Side-chain replacements in a minibinder against Culp5

The starting design was a 66-residue minibinder, modelled with its N-terminal strand running between strands of the target and its helices resting against a neighbouring surface. The target was the probable carboxylesterase Culp5 from Mycobacterium tuberculosis. All structures and effects on binding described here came from calculation, not experiment.

Target sequence: MPGRFREDFIDALRSKIGEKSMGVYGVDYPATTDFPTAMAGIYDAGTHVEQTAANCPQSKLVLGGFSQGAAVMGFVTAAAIPDGAPLDAPRPMPPEVADHVAAVTLFGMPSVAFMHSIGAPPIVIGPLYAEKTIQLCAPGDPVCSSGGNWAAHNGYADDGMVEQAAVFAAGRLG

Starting design: PVPIIFSEYESLNEYFSKYLDYLVKNTEDPELKELRREVHKAIESGDEEKLEKLRKKFDKKYKEYR

Predicted starting complex, target first:
Amino acid sequence: MPGRFREDFIDALRSKIGEKSMGVYGVDYPATTDFPTAMAGIYDAGTHVEQTAANCPQSKLVLGGFSQGAAVMGFVTAAAIPDGAPLDAPRPMPPEVADHVAAVTLFGMPSVAFMHSIGAPPIVIGPLYAEKTIQLCAPGDPVCSSGGNWAAHNGYADDGMVEQAAVFAAGRLG
Amino acid sequence: PVPIIFSEYESLNEYFSKYLDYLVKNTEDPELKELRREVHKAIESGDEEKLEKLRKKFDKKYKEYR
Repeated sequence: MPGRFREDFIDALRSKIGEKSMGVYGVDYPATTDFPTAMAGIYDAGTHVEQTAANCPQSKLVLGGFSQGAAVMGFVTAAAIPDGAPLDAPRPMPPEVADHVAAVTLFGMPSVAFMHSIGAPPIVIGPLYAEKTIQLCAPGDPVCSSGGNWAAHNGYADDGMVEQAAVFAAGRLG
Repeated sequence: PVPIIFSEYESLNEYFSKYLDYLVKNTEDPELKELRREVHKAIESGDEEKLEKLRKKFDKKYKEYR
């Protein structure tokens, strides 16, 4: 399902990659923030990344996420199952999959401190993805920083961060 | 074509609610418990205007917590 924010990012990226077409997959999972629900999203996203890498080995993927979706994508790129996760948590993707990912763009990803406060496992970006990941946190957003402005968490479309992420991703595609 | 996999779910109200649950569990503050109760009721009724007011009330009153 396209959201307004996702479409803004897609439009910004499209403007920077010339005549290339884009195939967009929206990660599918139930709309809650508890970790068992996030596992469904992690599995769905990871499965699609692995399938795309296998089926289209010459293509380079761009991964993205906003809010809980950024948490999901952060877990997808992790190198290990997080401490305190259920035994049935999705396993990390095989290391070679990282060669097929050009960029990871994360908006408002919950901080380690925030995840602790809500009783969820910490999100640790895997070392194979760290240098190809941009993490964007709106000033004052308490989810991803020590800020105290909860309204900031929904302000990402209006502050230039979409453009910044698109520039980052386009540079890593070309 | 460039394959893009994007995960998008707006979770402001649920993250805010969970954060209040954490604070109430760890702070023993009656005003905070009442705020949490009001937030839970507003989520159940889908009252986004009320939720925005409650978030602003929290930000103003508790800006020295971090």

Binder residues 2 to 7 formed backbone hydrogen bonds with two target segments, S21 to V27 and V62 to F66. Along this strand, binder P3, I4, I5 and F6 met largely nonpolar groups, including target L61, V24, L63 and F9, respectively. A loop then passed target S67 and Q68 and led into the binder's first helix. Target W150 lay between that helix and the third, surrounded by binder L12, Y15, F16, Y19, R55, F58 and D59. Every replacement below refers to the binder.

The first candidate was S7D+Y19F. S7 ended the strand beside target V27 and G69, while Y19, in the first helix, touched target F114, S117 and W150. Predicted affinity rose slightly, and both replacements were kept. D7 added a hydrogen bond to target Y29, F19 stayed against the target's F114 and W150, and binder E8 gained a salt bridge with target R6. A carboxylate is a good partner for a tyrosine hydroxyl, which may have helped, but neither replacement was tested alone.

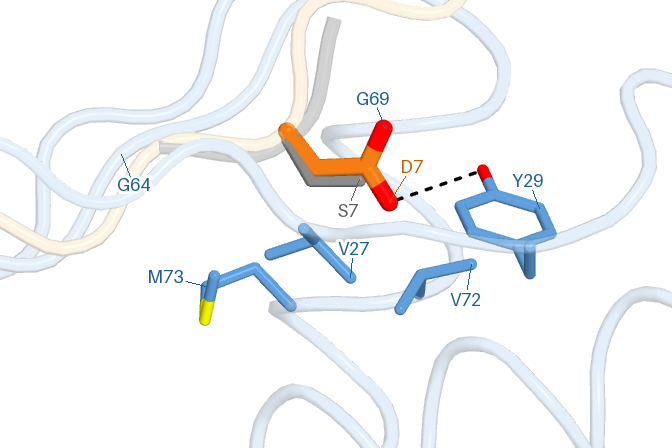
S7D near target V27, Y29 and G69, with the old side chain in gray, the new one in orange and target residues in blue. Each close-up shows one of several predicted models, with close polar atoms joined by dashes; the text goes by what most predictions agree on, which may be fewer bonds.

Next came Y15W, at a first-helix position touching target Q68, P110, F114, I118, V143 and W150. Predicted affinity was higher, making this the best design so far. The tryptophan retained those neighbours, reached target F35, P36, A71 and H153, and hydrogen-bonded to target S67. Its larger ring system probably filled this mostly hydrophobic pocket more completely.

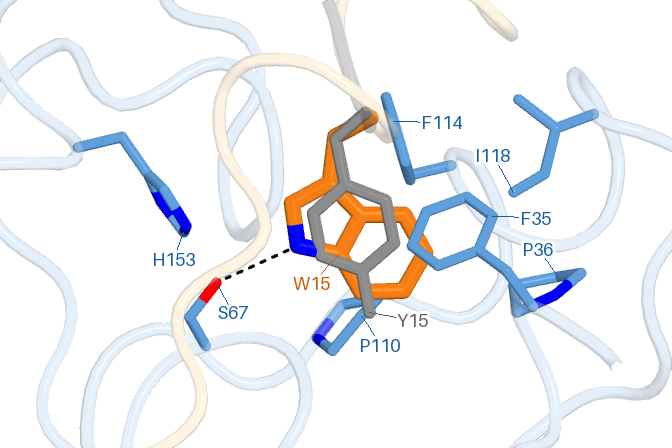
Y15W among target F35, S67, P110, F114 and I118.

V2I enlarged a strand residue lying against target K20 and L173. Predicted affinity was about the same, so valine stayed. Isoleucine preserved the backbone pairing and also reached target M22, but the extra methyl group apparently added little.

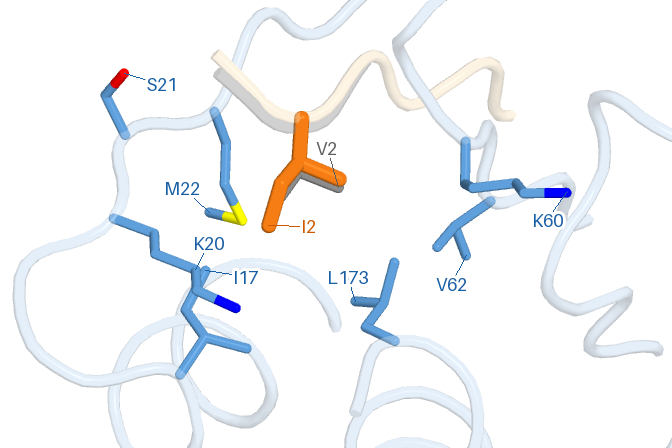
V2I beside target K20, M22 and L173.

In the third helix, R55Y replaced an arginine that rested against target W150. Predicted affinity fell, and the candidate was dropped. Tyrosine touched the same residue, so the contacts did not readily explain the loss. One possibility is that the positive charge of arginine interacted favorably with the tryptophan ring.

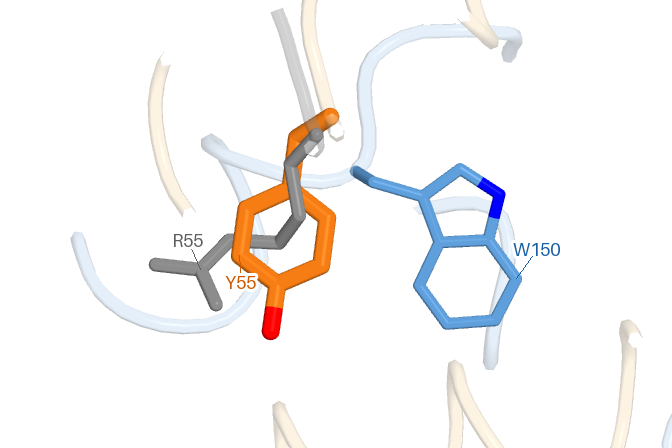
R55Y next to target W150.

D7H exchanged the aspartate that touched target V27 and G69 and hydrogen-bonded to target Y29. Predicted affinity was far lower, and aspartate was retained. Histidine reached target V72 but made no hydrogen bond to Y29. In the adjoining binder loop, E8 lost its salt bridge to target R6, and Y9 lost a backbone hydrogen bond to target Q68. The bulky ring may have fitted poorly at the strand's end and disturbed the loop beyond it.

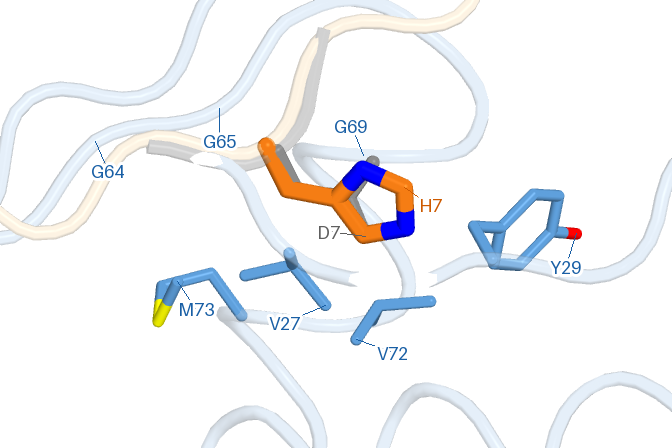
D7H with target V27, Y29, G69 and V72.

The candidate I4W+Y9Q+E14V+K63H altered several regions. In the strand, I4 touched target I10, M22 and V24; in the loop, Y9 touched target Y29 and A31. Of the helical residues, E14 lay against target F35 and K63 had no lasting contact. Predicted affinity fell sharply, and nothing was carried forward. The binder could not be placed reliably, leaving no new contacts to interpret. Crowding by tryptophan within the paired strand was a plausible cause, though any of the replacements could have contributed.

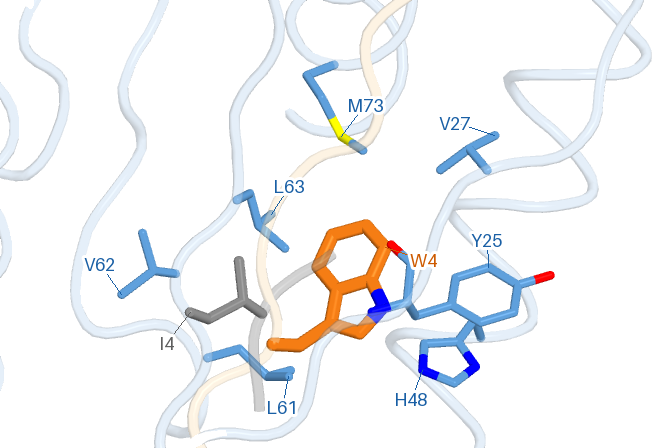
I4W with target Y25, H48, L61 and L63.

V2E put a negative charge where valine had met target K20 and L173. The result was a much lower predicted affinity, and the replacement was discarded. Glutamate formed a salt bridge with target K20, yet its backbone no longer paired with target G23, and binder P3, I4 and F6 lost contact with target K60, I10 and F107, respectively. The salt bridge apparently could not repay the cost of a looser strand and a charge in partly nonpolar surroundings.

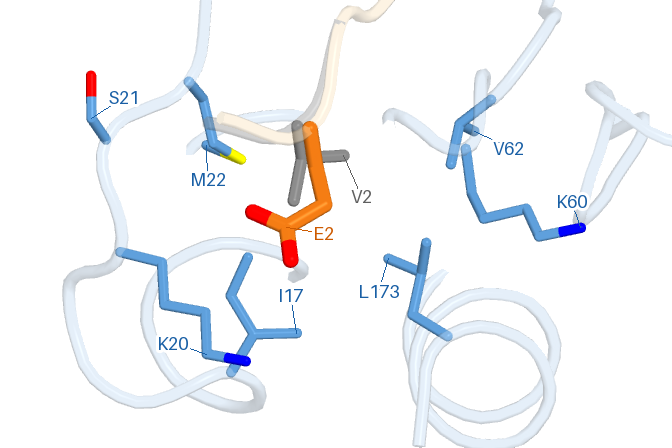
V2E near target K20, S21, M22 and L173.

Further along the first helix, Y22Q replaced a tyrosine touching target S117. Predicted affinity hardly moved, and the best design so far stood. Glutamine contacted target S117 and I118, suggesting that this edge of the interface did not require an aromatic ring.

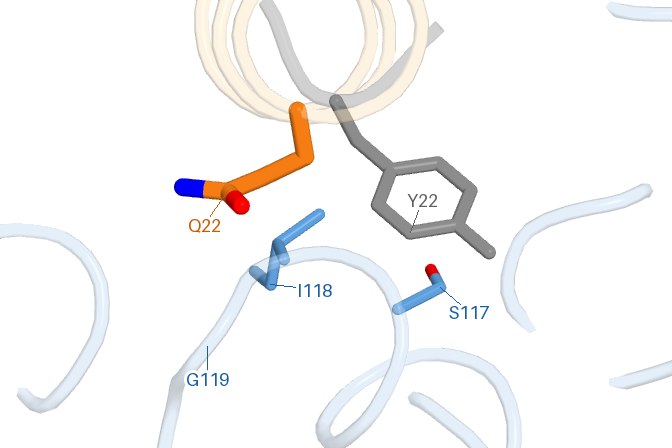
Y22Q beside target S117 and I118.

V2I+E10N+S11A+E14N combined the earlier strand replacement, beside target K20 and L173, with changes in the loop and first helix. E10 had touched target F66, S11 had hydrogen-bonded to target S67 and Q68, and both S11 and E14 had touched target F35. Predicted affinity was slightly higher, and the whole set was carried forward. I2 again reached target M22, while N10 and N14 hydrogen-bonded to target N154 and T33, respectively. A11 gave up the serine's side-chain hydrogen bonds and settled against target T33 and Q68, and binder W15 lost touch with target F35 and P36. Since V2I alone had been neutral, the gain probably involved the other replacements, perhaps through the new hydrogen bonds or the removal of negative charge.

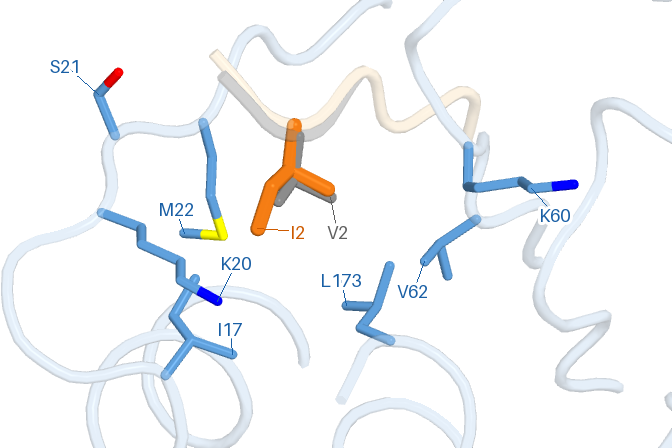
V2I, one of the combined replacements, with target K20, M22 and L173.

Then came I5N+E8Q+A11T+R66Q. I5 sat among target Y25, H48, V49, L61, L63 and M73, and E8 held the salt bridge to target R6. A11 touched target T33 and Q68, and the terminal R66 hydrogen-bonded to the backbone of target S146. Predicted affinity fell steeply, and the set was rejected. No dependable model of the complex emerged. Burying a polar amide in the hydrophobic site of I5 and removing the charge of E8 were both plausible costs, but their effects could not be separated.

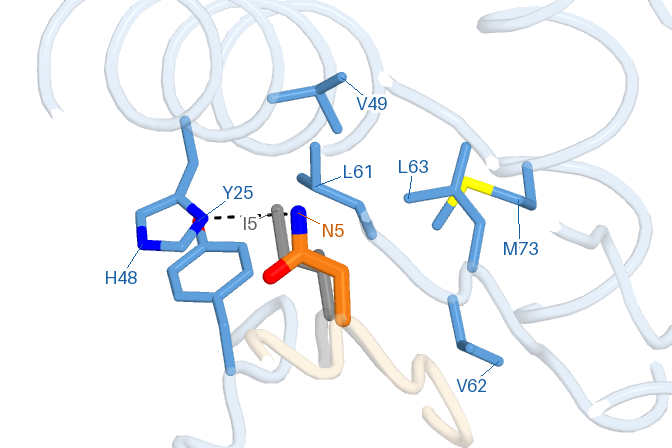
I5N among target Y25, V49, L61, L63 and M73.

At the N-terminus, P1M replaced a proline lying against target S21 and M22. With predicted affinity essentially unchanged, proline stayed. Methionine touched target M22 and G23, and its backbone hydrogen-bonded to target S59, apparently an even trade.

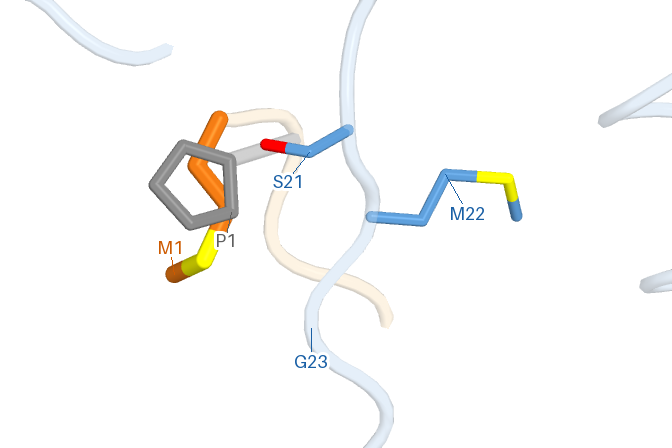
P1M alongside target S21, M22 and G23.

P1M+I4V+Y9V+K63E joined that terminal change to others. I4 touched target I10, M22 and V24, while Y9 touched target Y29 and A31 and hydrogen-bonded to the backbone of the former. K63 had no regular partner. Predicted affinity was lower, and the candidate was set aside. M1 behaved as before, V4 kept the isoleucine's neighbours, and E63 remained without a partner. V9 gained side-chain contact with target Q68 but lost target A31 and the bond to Y29, and binder F19 drew away from target F114 and S117. Poorer packing in the loop and helix may have mattered, although no single replacement could be blamed.

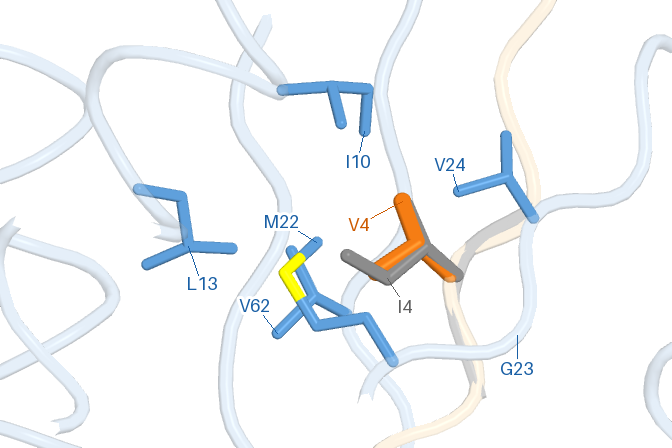
I4V, one of the combined replacements, near target I10, M22 and V24.

D7S+D59N removed two carboxylates. D7 hydrogen-bonded to target Y29, while D59, in the third helix, touched target N149 and hydrogen-bonded to the backbone of target W150. Predicted affinity fell, so both aspartates stayed. Serine still bonded to target Y29, whereas N59 only grazed the target around W150 and lost the backbone bond. This pointed toward position 59, but the return to serine could also have contributed, since S7D had been part of an earlier gain.

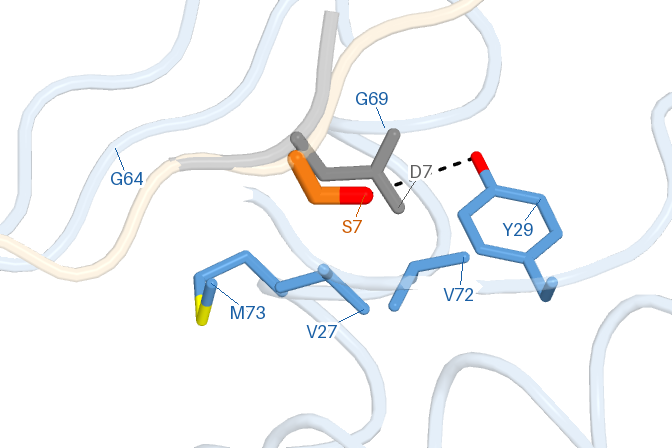
D7S beside target V27, Y29 and G69.

P1N placed a polar residue where proline met target S21 and M22. Predicted affinity held level, and the replacement was not adopted. Asparagine hydrogen-bonded to target S21 and the backbone of target G23. At a chain end, such bonds may do little more than replace bonds to water.

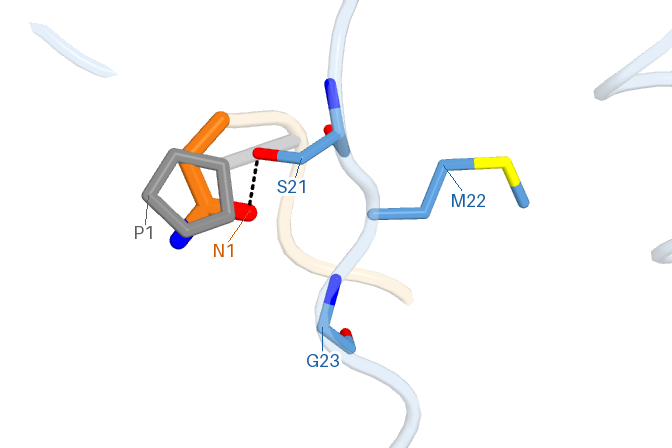
P1N with target S21, M22 and G23.

I4V was then tried alone, shortening the side chain against target I10, M22 and V24. There was no clear change in predicted affinity, and isoleucine remained. Valine preserved those contacts and the strand pairing, and also touched target V62. Either branched hydrophobic residue seemed adequate, so I4V by itself was unlikely to explain the loss in the earlier combination.

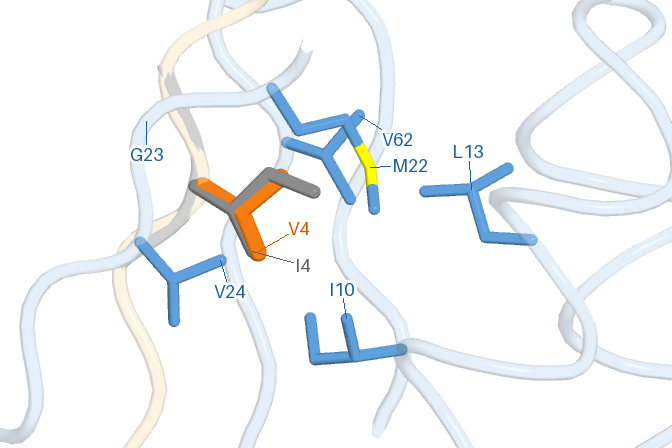
I4V among target I10, M22, V24 and V62.

Early in the first helix, N14T replaced the asparagine hydrogen-bonded to target T33. Predicted affinity stayed much the same, and asparagine was kept. Threonine touched target T33 without the side-chain hydrogen bond, which suggested that this bond was worth little.

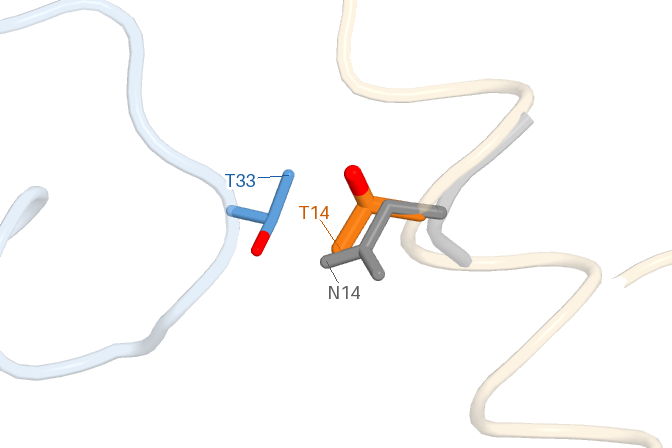
N14T next to target T33.

I5W introduced a large ring where isoleucine met target Y25, H48, V49, L61, L63 and M73. Predicted affinity came out lower, and the replacement was dropped. Tryptophan lost target V49, L61 and L63 and instead reached target G26, V27, D44 and A45, while binder F6 lost its backbone pairing with target V27. The ring was probably too large for the original pocket and strained the strand in finding room elsewhere.

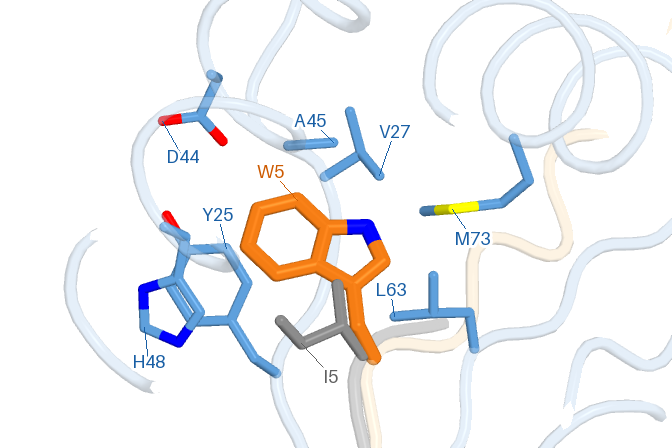
I5W with target Y25, V27, D44, A45 and H48.

Y9I+F58M exchanged two aromatic residues: Y9, against target Y29 and A31, and F58, in the third helix against target W150. Predicted affinity was similar to that of the best design so far, which was retained. I9 kept the tyrosine's neighbours and its backbone bonds to target Q68 and G69, though not the hydrogen bond to target Y29. M58 made only glancing contact with target W150. Neither ring appeared essential, and isoleucine, unlike the earlier valine, still reached target A31.

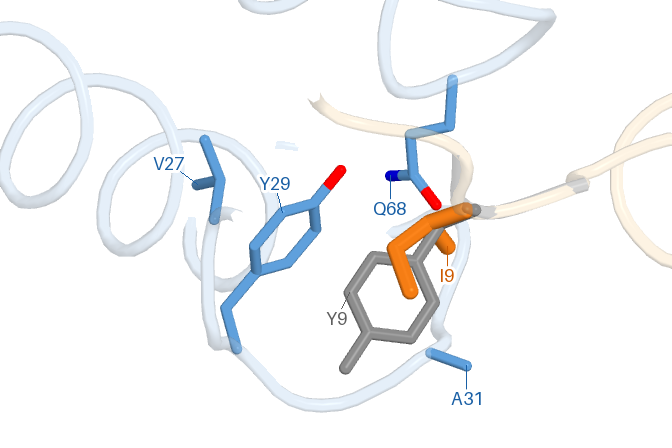
Y9I near target Y29, A31 and Q68.

The best design overall carried V2I+S7D+E10N+S11A+E14N+Y15W+Y19F. Its predicted affinity was far higher than that of the starting design, and its interface was modelled with moderate confidence.

Final design: PIPIIFDEYNALNNWFSKFLDYLVKNTEDPELKELRREVHKAIESGDEEKLEKLRKKFDKKYKEYR

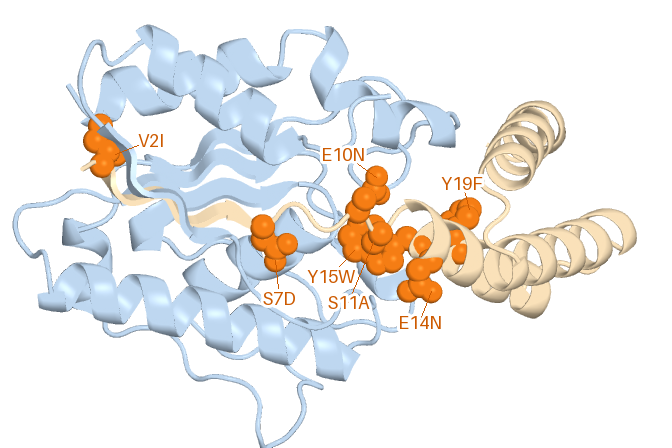
The whole final complex, with the target in pale blue, the binder in pale orange and side chains that differ from the start as orange spheres.

Taken together, the predictions favored a binder strand with intact backbone pairing on both sides and medium-sized, branched hydrophobic side chains: valine or isoleucine at positions 2 and 4, and isoleucine at 5. They favored aspartate at position 7, beside target Y29, and tryptophan at 15, in the pocket lined by target P110, F114, I118 and V143. That tryptophan gave the only gain traced to a single replacement. Around target W150, they preferred arginine at binder position 55 and, less certainly, aspartate at 59. Binder P3, F6, L12 and F16 also sat in the interface but were never varied, while positions 1, 14 and 22 tolerated the single replacements tried.

The predictions argued against glutamate at binder position 2, tryptophan at 5, histidine at 7 and tyrosine at 55. Tryptophan at 4 and asparagine at 5 were suspect too, though seen only in combinations. In these models, a new salt bridge or a larger side chain did not pay when it came at the expense of backbone hydrogen bonds along the strand.